# Reading a nanobody's interface with a DUF4440 protein

The starting design is a 118-residue nanobody that sets all three binding loops, CDR1 to CDR3, against its target, a DUF4440 domain-containing protein from Rhodobacterales.

Target: MLYEKLKKAWDQADVDAYKALHHEDFTFTFHSTGRVMTRDDMTDQSMKGMMMTVKNTHQRCIYENDDILVEHAFSEFPSGDKEAVMMVSLKKDGLIWRTETGATPV

Starting nanobody: EVQLVESGGGLVQPGGSLTLSCAASGFIFIIYDFAWYRQAPGKKRELVAGVTTSGSTEYMDSVKGRFTISRDNAKNSVYLQMNSLRAEDTAVYYCAARPPLFGSKDYWGQGTLVTVSS

Numbering runs sequentially along each chain, without an antibody scheme. CDR1 lies against target Gln45, Met50 and Pro78, and CDR2 hydrogen-bonds to target Asp41. CDR3 brings its Leu101 and Phe102 among the target's aromatic and methionine side chains.

Every structure and outcome here is predicted, and no binding has been measured. Each round edits the template, meaning the best binder so far, and is compared with it.

## 1. Binder positions 32 and 52

Would tryptophan in place of Tyr32 and asparagine in place of Thr52 compromise the binder's hold? Likely so; the predicted hold weakens. Tyr32 in CDR1 only grazes target Ser79, while Thr52 in CDR2 hydrogen-bonds to target Asp41. Extra bulk or a disturbed bond could be responsible, but the variant cannot be placed reliably. The template stays.

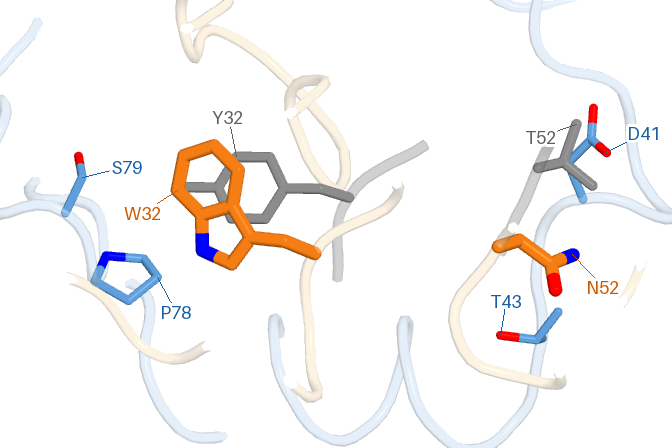
Asparagine in place of Thr52 and tryptophan in place of Tyr32, with old side chains gray, new ones orange, and target Asp41, Thr43, Pro78 and Ser79 blue. Each close-up shows one of several predicted models, with close polar atoms joined by dashes; some don't hold up in repeat predictions, and the text doesn't count them.

## 2. Binder positions 30 and 99

Could leucine in place of Ile30 and glutamate in place of Pro99 cost the binder some grip? Yes, the modelled grip loosens. Ile30 rests on target Gln45, and Pro99 on target Phe30. The new contacts are uncertain, but a flexible, charged residue may suit that aromatic neighbour poorly. Neither edit is kept.

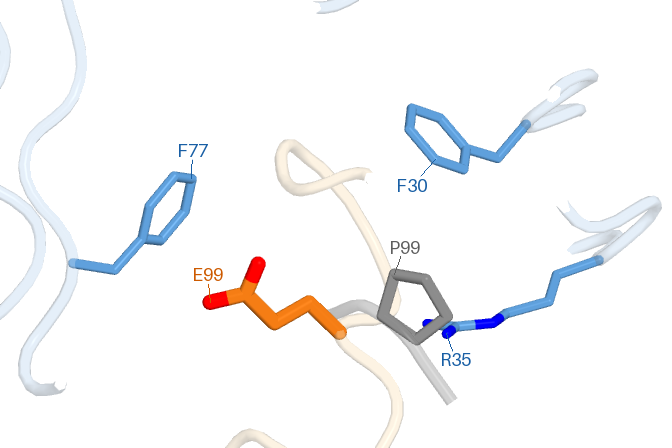
Glutamate in place of Pro99, with target Phe30, Arg35 and Phe77.

## 3. Binder positions 31, 33, 101 and 102

Do leucine in place of Ile31, tryptophan in place of Asp33, valine in place of Leu101 and tyrosine in place of Phe102 reduce affinity? Yes, predicted affinity falls. The edits remove Asp33's charge pairing with target Arg35 and reshape side chains touching target Met50, Phe28 and Trp10. Without a dependable structure, the cause stays open. The template stands.

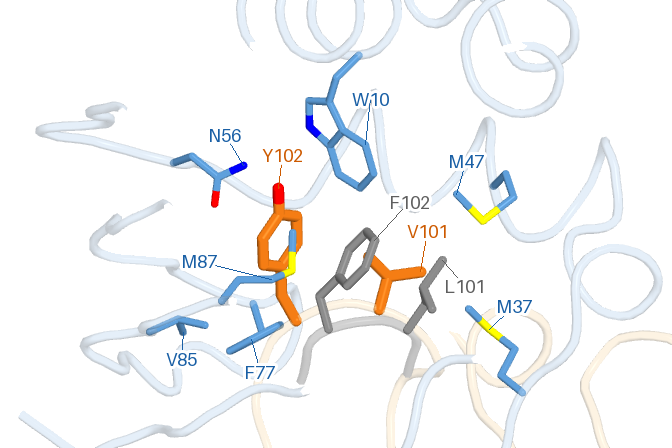
Tyrosine in place of Phe102 and valine in place of Leu101, with target Trp10, Met37, Met47 and Met87.

## 4. Binder positions 33 and 54

Would tyrosine in place of Asp33 and arginine in place of Ser54 compromise the hold? Yes, a weaker hold is predicted. Tyrosine cannot keep the salt bridge to target Arg35. Ser54 skims target Asp40 and Asp41, which might welcome arginine, but the variant's placement is too uncertain to show any pairing. Both edits are dropped.

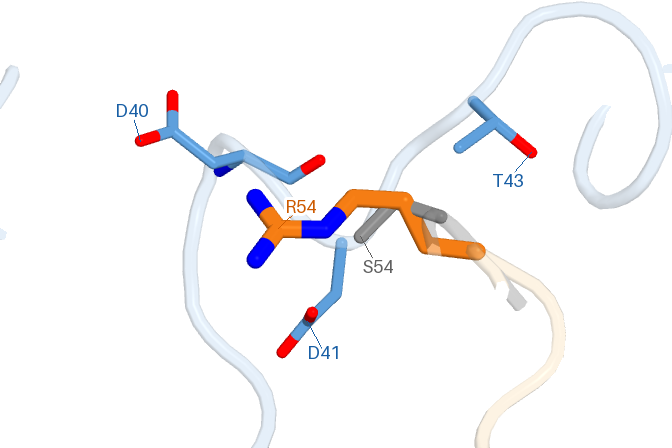
Arginine in place of Ser54, with target Asp40, Asp41 and Thr43.

## 5. Binder positions 52 and 100

Could leucine in place of Thr52 and alanine in place of Pro100 cost some grip? Yes, the computed grip slackens. Leucine lacks a hydroxyl to offer target Asp41, and alanine has less surface than proline for target Met50 and Phe77. Either might matter, though the new arrangement is unresolved. The template is unchanged.

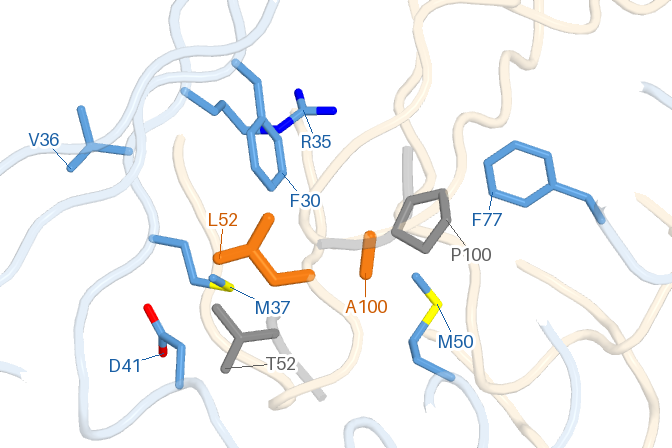
Leucine in place of Thr52 and alanine in place of Pro100, with target Asp41, Met50 and Phe77.

## 6. Binder positions 99 and 102

Do leucine in place of Pro99 and proline in place of Phe102 reduce affinity? Yes, affinity is predicted to decrease. Phe102 nestles among target Trp10, Tyr18, Phe28 and Met87, a space proline probably cannot fill. Moving a proline may also reshape CDR3, though no trustworthy structure emerges. Neither edit carries forward.

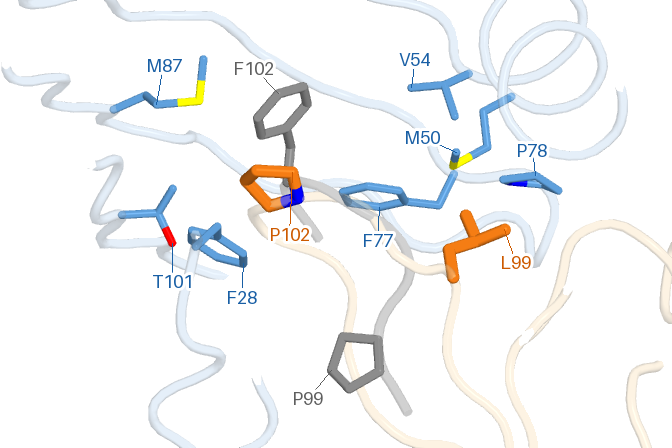
Proline in place of Phe102 and leucine in place of Pro99, with target Phe28, Phe77 and Met87.

## 7. Binder positions 32, 53, 98 and 104

Would leucine in place of Tyr32, isoleucine in place of Thr53, lysine in place of Arg98 and isoleucine in place of Ser104 compromise the hold? Yes, the predicted hold is far weaker. Binder Thr53 and Ser104 hydrogen-bond to target Asp41 and Glu83 respectively. Losing their hydroxyls may hurt, and lysine retains the positive charge that faces target Arg35. The new contacts are unknown, and the template stays.

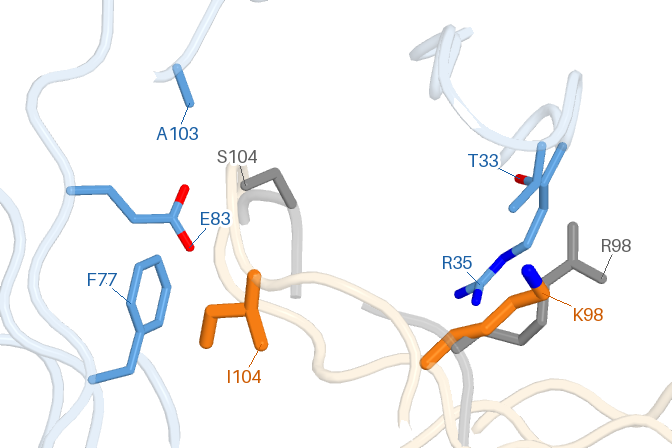
Isoleucine in place of Ser104 and lysine in place of Arg98, laid onto the template's pose with target Thr33, Arg35 and Glu83.

## 8. Binder positions 54 and 99

Could tyrosine in place of Ser54 and leucine in place of Pro99 cost some grip? Yes, the modelled grip loosens. Ser54 brushes target Asp40, Asp41 and Thr43, while Pro99 meets target Phe30. With no reliable placement, crowding or lost loop stiffness is only a guess. Both edits are set aside.

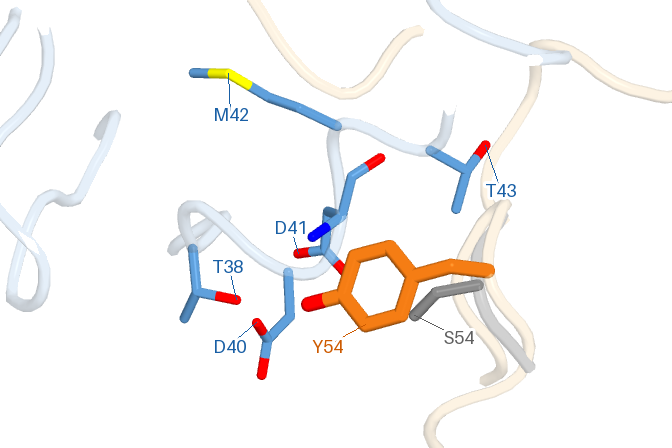
Tyrosine in place of Ser54, laid onto the template's pose with target Asp40, Asp41 and Thr43.

## 9. Binder positions 28 and 53

Do tyrosine in place of Ile28 and leucine in place of Thr53 reduce affinity? Yes, computed affinity declines. Ile28 leans on target Thr53 and Pro78, while the binder's own Thr53 bonds to target Asp41's backbone. Larger side chains may fit poorly, though where they settle is unclear. The starting design remains the template.

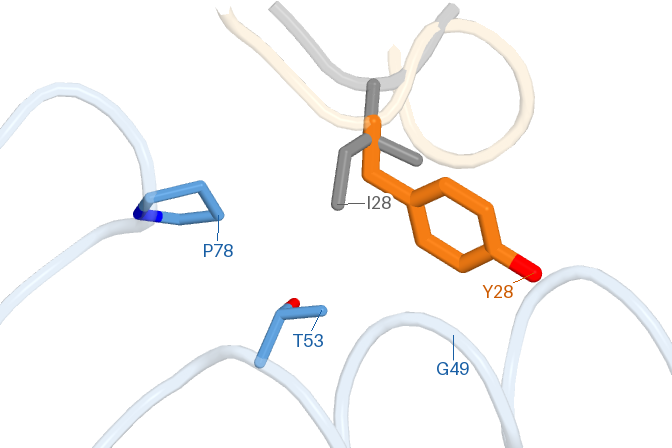
Tyrosine in place of Ile28, with target Gly49, Thr53 and Pro78.

## 10. Binder positions 33 and 98

Would methionine in place of Asp33 and glutamine in place of Arg98 compromise the hold? Unlikely; the predicted hold tightens greatly. Asp33 forms a salt bridge with target Arg35, but Arg98 puts a like charge beside that same residue. Now Met33 lies against target Phe30 and Arg35, and neutral Gln98 against target Thr33 and Arg35.

Target Arg35 also gains a salt bridge with binder Glu58 and a hydrogen bond to binder Phe34's backbone. Relieved repulsion and fresh packing plausibly outweigh the lost bridge, though neither edit is tested alone. Both enter the template.

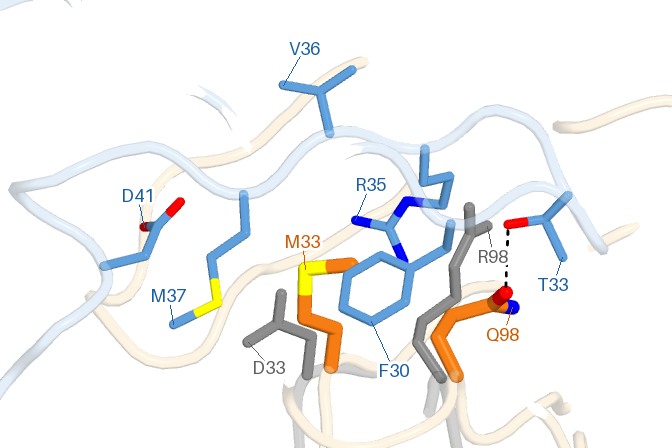
Methionine in place of Asp33 and glutamine in place of Arg98, with target Phe30, Thr33 and Arg35.

## 11. Binder positions 28 and 103

Could arginine in place of Ile28 and lysine in place of Gly103 cost some grip? Yes, the modelled grip loosens sharply. Arg28 still touches target Thr53, but both it and binder Ile31 lose target Pro78. Lys103 presses on target Phe77, which glycine hardly reaches, so CDR3 may lack room for a long side chain here. Neither edit is kept.

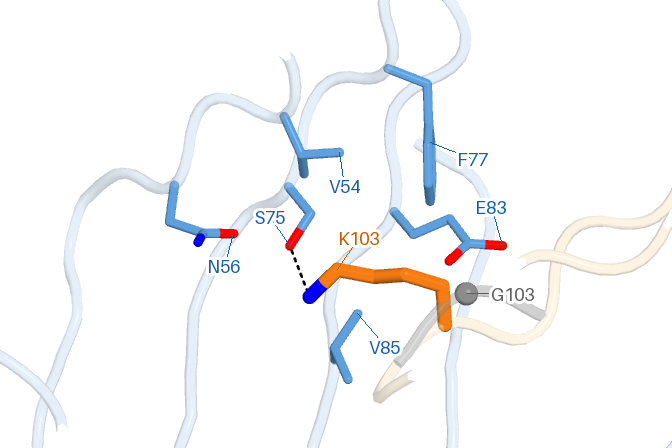
Lysine in place of Gly103, with target Phe77, Glu83 and Val85.

## 12. Binder positions 100 and 106

Do methionine in place of Pro100 and isoleucine in place of Asp106 reduce affinity? No, predicted affinity increases. Pro100 touches target Met50 and Phe77, whereas Met100 reaches target Met37, Ser46, Met47 and Met50. Its flexible, nonpolar chain seems suited to this methionine-rich patch between strand and helix. Ile106 trades a hydrogen bond with target Ser32 for packing against that residue and neighbouring Thr33. Either edit may contribute, and both join the template.

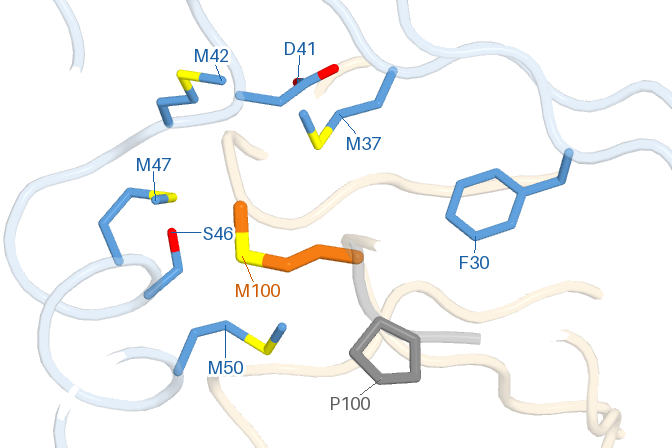
Methionine in place of Pro100, with target Met37, Ser46, Met47 and Met50.

## 13. Binder positions 35, 52, 53 and 101

Would tyrosine in place of Ala35, lysine in place of Thr52, leucine in place of Thr53 and isoleucine in place of Leu101 compromise the hold? Yes, the predicted hold suffers badly. Lys52 gains a salt bridge with target Asp41, and Ile101 adds target Trp10 and Met50. However, Leu53 loses the bond to target Asp41's backbone. As Tyr35 meets target Arg35, that arginine also loses its contacts with binder Met33, Phe34 and Val51. These losses probably outweigh the gains, and the template stays.

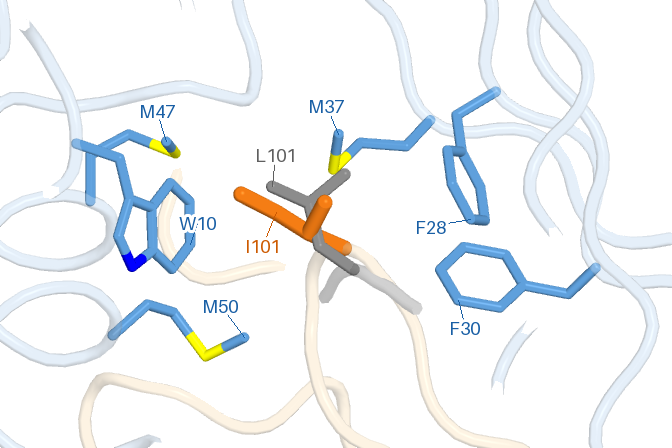
Isoleucine in place of Leu101, with target Trp10, Phe28, Met37, Met47 and Met50.

## 14. Binder positions 28, 31, 104 and 107

Could leucine in place of Ile28, valine in place of Ile31, glutamine in place of Ser104 and asparagine in place of Tyr107 cost some grip? No, the computed grip tightens. Gln104 gives up serine's side-chain bond to target Glu83 but keeps its backbone bonds. It reaches further, hydrogen-bonding to target His31, Ser32 and Thr101 and touching target Phe30 and Ala103.

Leu28 shifts from target Thr53 to Gly49, Val31 adds target Ser46, and Asn107 keeps target Asp81 while releasing Ser79, which binder Phe27 and Tyr32 pick up. The wider polar network may help, but no edit is isolated. All four carry forward.

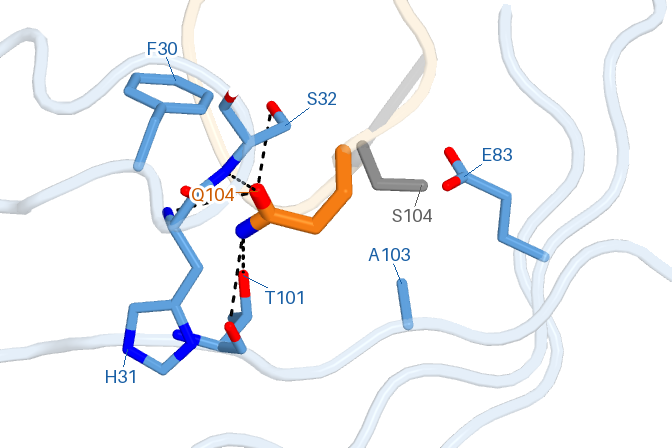
Glutamine in place of Ser104, with target His31, Ser32, Glu83 and Thr101.

## 15. Binder positions 28 and 102

Do isoleucine in place of Leu28 and proline in place of Phe102 reduce affinity? Yes, predicted affinity drops steeply. Pro102 touches target Phe77 and Val85 but loses target Trp10, Met50 and Met87. Its backbone bond to target Thr101 also goes, consistent with proline's missing amide hydrogen. Ile28 returns to its earlier contacts, target Thr53 and Pro78, making proline the likelier cause. The template stands.

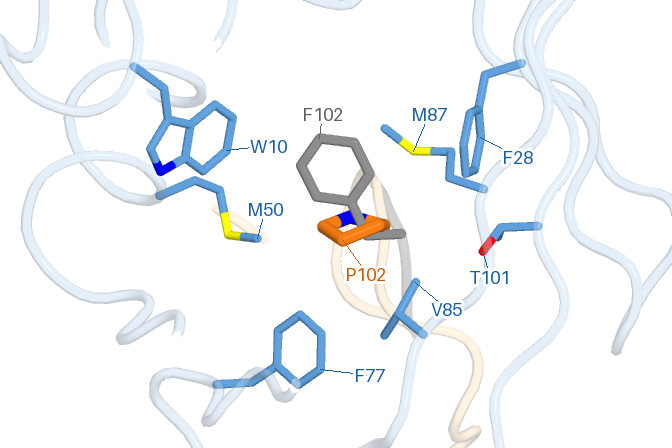
Proline in place of Phe102, with target Trp10, Phe77, Met87 and Thr101.

## 16. Binder positions 30 and 50

Would threonine in place of Ile30 and glutamate in place of Gly50 compromise the hold? Likely so; the modelled hold weakens. Thr30 still touches target Gln45. Glu50 forms a salt bridge with target Arg35, but that arginine loses its bridge to binder Glu58 and its bond to binder Val51's backbone. The new charge seems to compete with existing partners. Both edits are dropped.

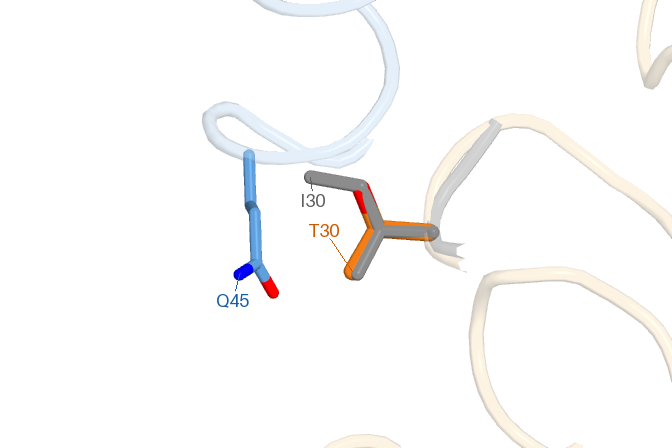
Threonine in place of Ile30, with target Gln45.

## 17. Binder positions 102 and 103

Could tyrosine in place of Phe102 and arginine in place of Gly103 cost some grip? Yes, the predicted grip loosens. Tyr102 adds a hydrogen bond to target Tyr18, and Arg103 forms salt bridges with target Asp81 and Glu83, gains that do not explain the result. Elsewhere, binder Val2, Phe27 and Leu28 lose contacts along the target's Pro78–Ser79 loop, suggesting that the added bulk shifts the binder. The template is unchanged.

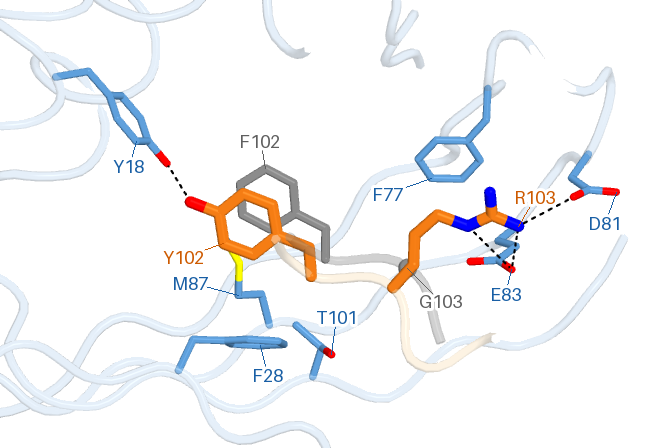
Tyrosine in place of Phe102 and arginine in place of Gly103, with target Tyr18, Phe77, Asp81 and Glu83.

## 18. Binder positions 98, 99, 105 and 106

Do leucine in place of Gln98, tyrosine in place of Pro99, aspartate in place of Lys105 and lysine in place of Ile106 reduce affinity? Yes, computed affinity is far lower. Leu98 loses hydrogen bonds to target Ser32 and Thr33, and Lys106 largely leaves those residues. Asp105 turns a salt bridge with target Asp81 into a meeting of like charges. Tyr99's broader packing, including target Met50 and Val54, apparently cannot compensate. None is kept.

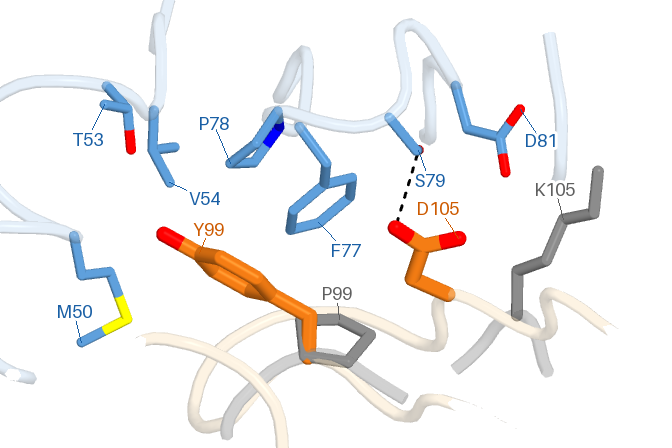
Tyrosine in place of Pro99 and aspartate in place of Lys105, with target Met50, Phe77, Ser79 and Asp81.

## What the predictions favor

The best design is the template from round 14, which includes the edits of rounds 10 and 12. It is predicted to bind far better than the start, with a confidently modelled interface.

Final nanobody: EVQLVESGGGLVQPGGSLTLSCAASGFLFIVYMFAWYRQAPGKKRELVAGVTTSGSTEYMDSVKGRFTISRDNAKNSVYLQMNSLRAEDTAVYYCAAQPMLFGQKINWGQGTLVTVSS

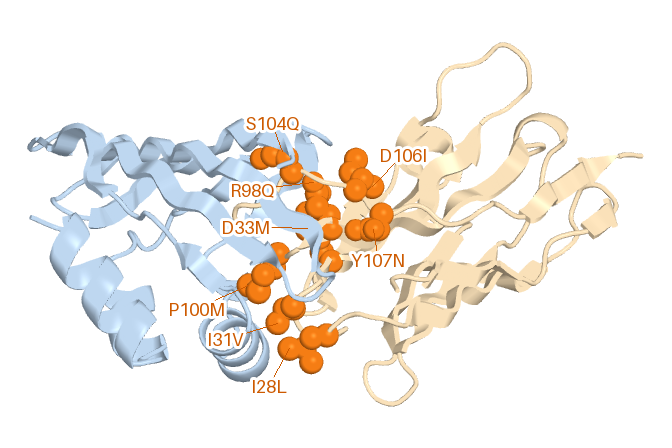
The whole final complex, with the target pale blue, the binder pale orange and side chains that differ from the start as orange spheres.

Because the edits come in groups, preferences at single positions are inferences. The predictions favor a hydrophobic CDR3 tip, with Met100, Leu101 and Phe102 among the target's methionines and aromatic rings, flanked by Pro99 and Gly103. Around it, they favor neutral hydrogen-bonding side chains at binder positions 98 and 104, nonpolar Ile106 against the target's Ser32 loop, and positive Lys105 facing target Asp81.

Aliphatic residues at binder positions 28 and 31 suit target Gly49 and Pro78, and small hydroxyl-bearing ones at 52 to 54 suit target Asp41. Target Arg35 appears best served by binder Met33, Glu58 and the backbones of Phe34 and Val51.

The predictions disfavor like charges beside target Arg35 or Asp81, proline at binder position 102, long positive side chains at 103, and new salt bridges that come at the expense of established contacts.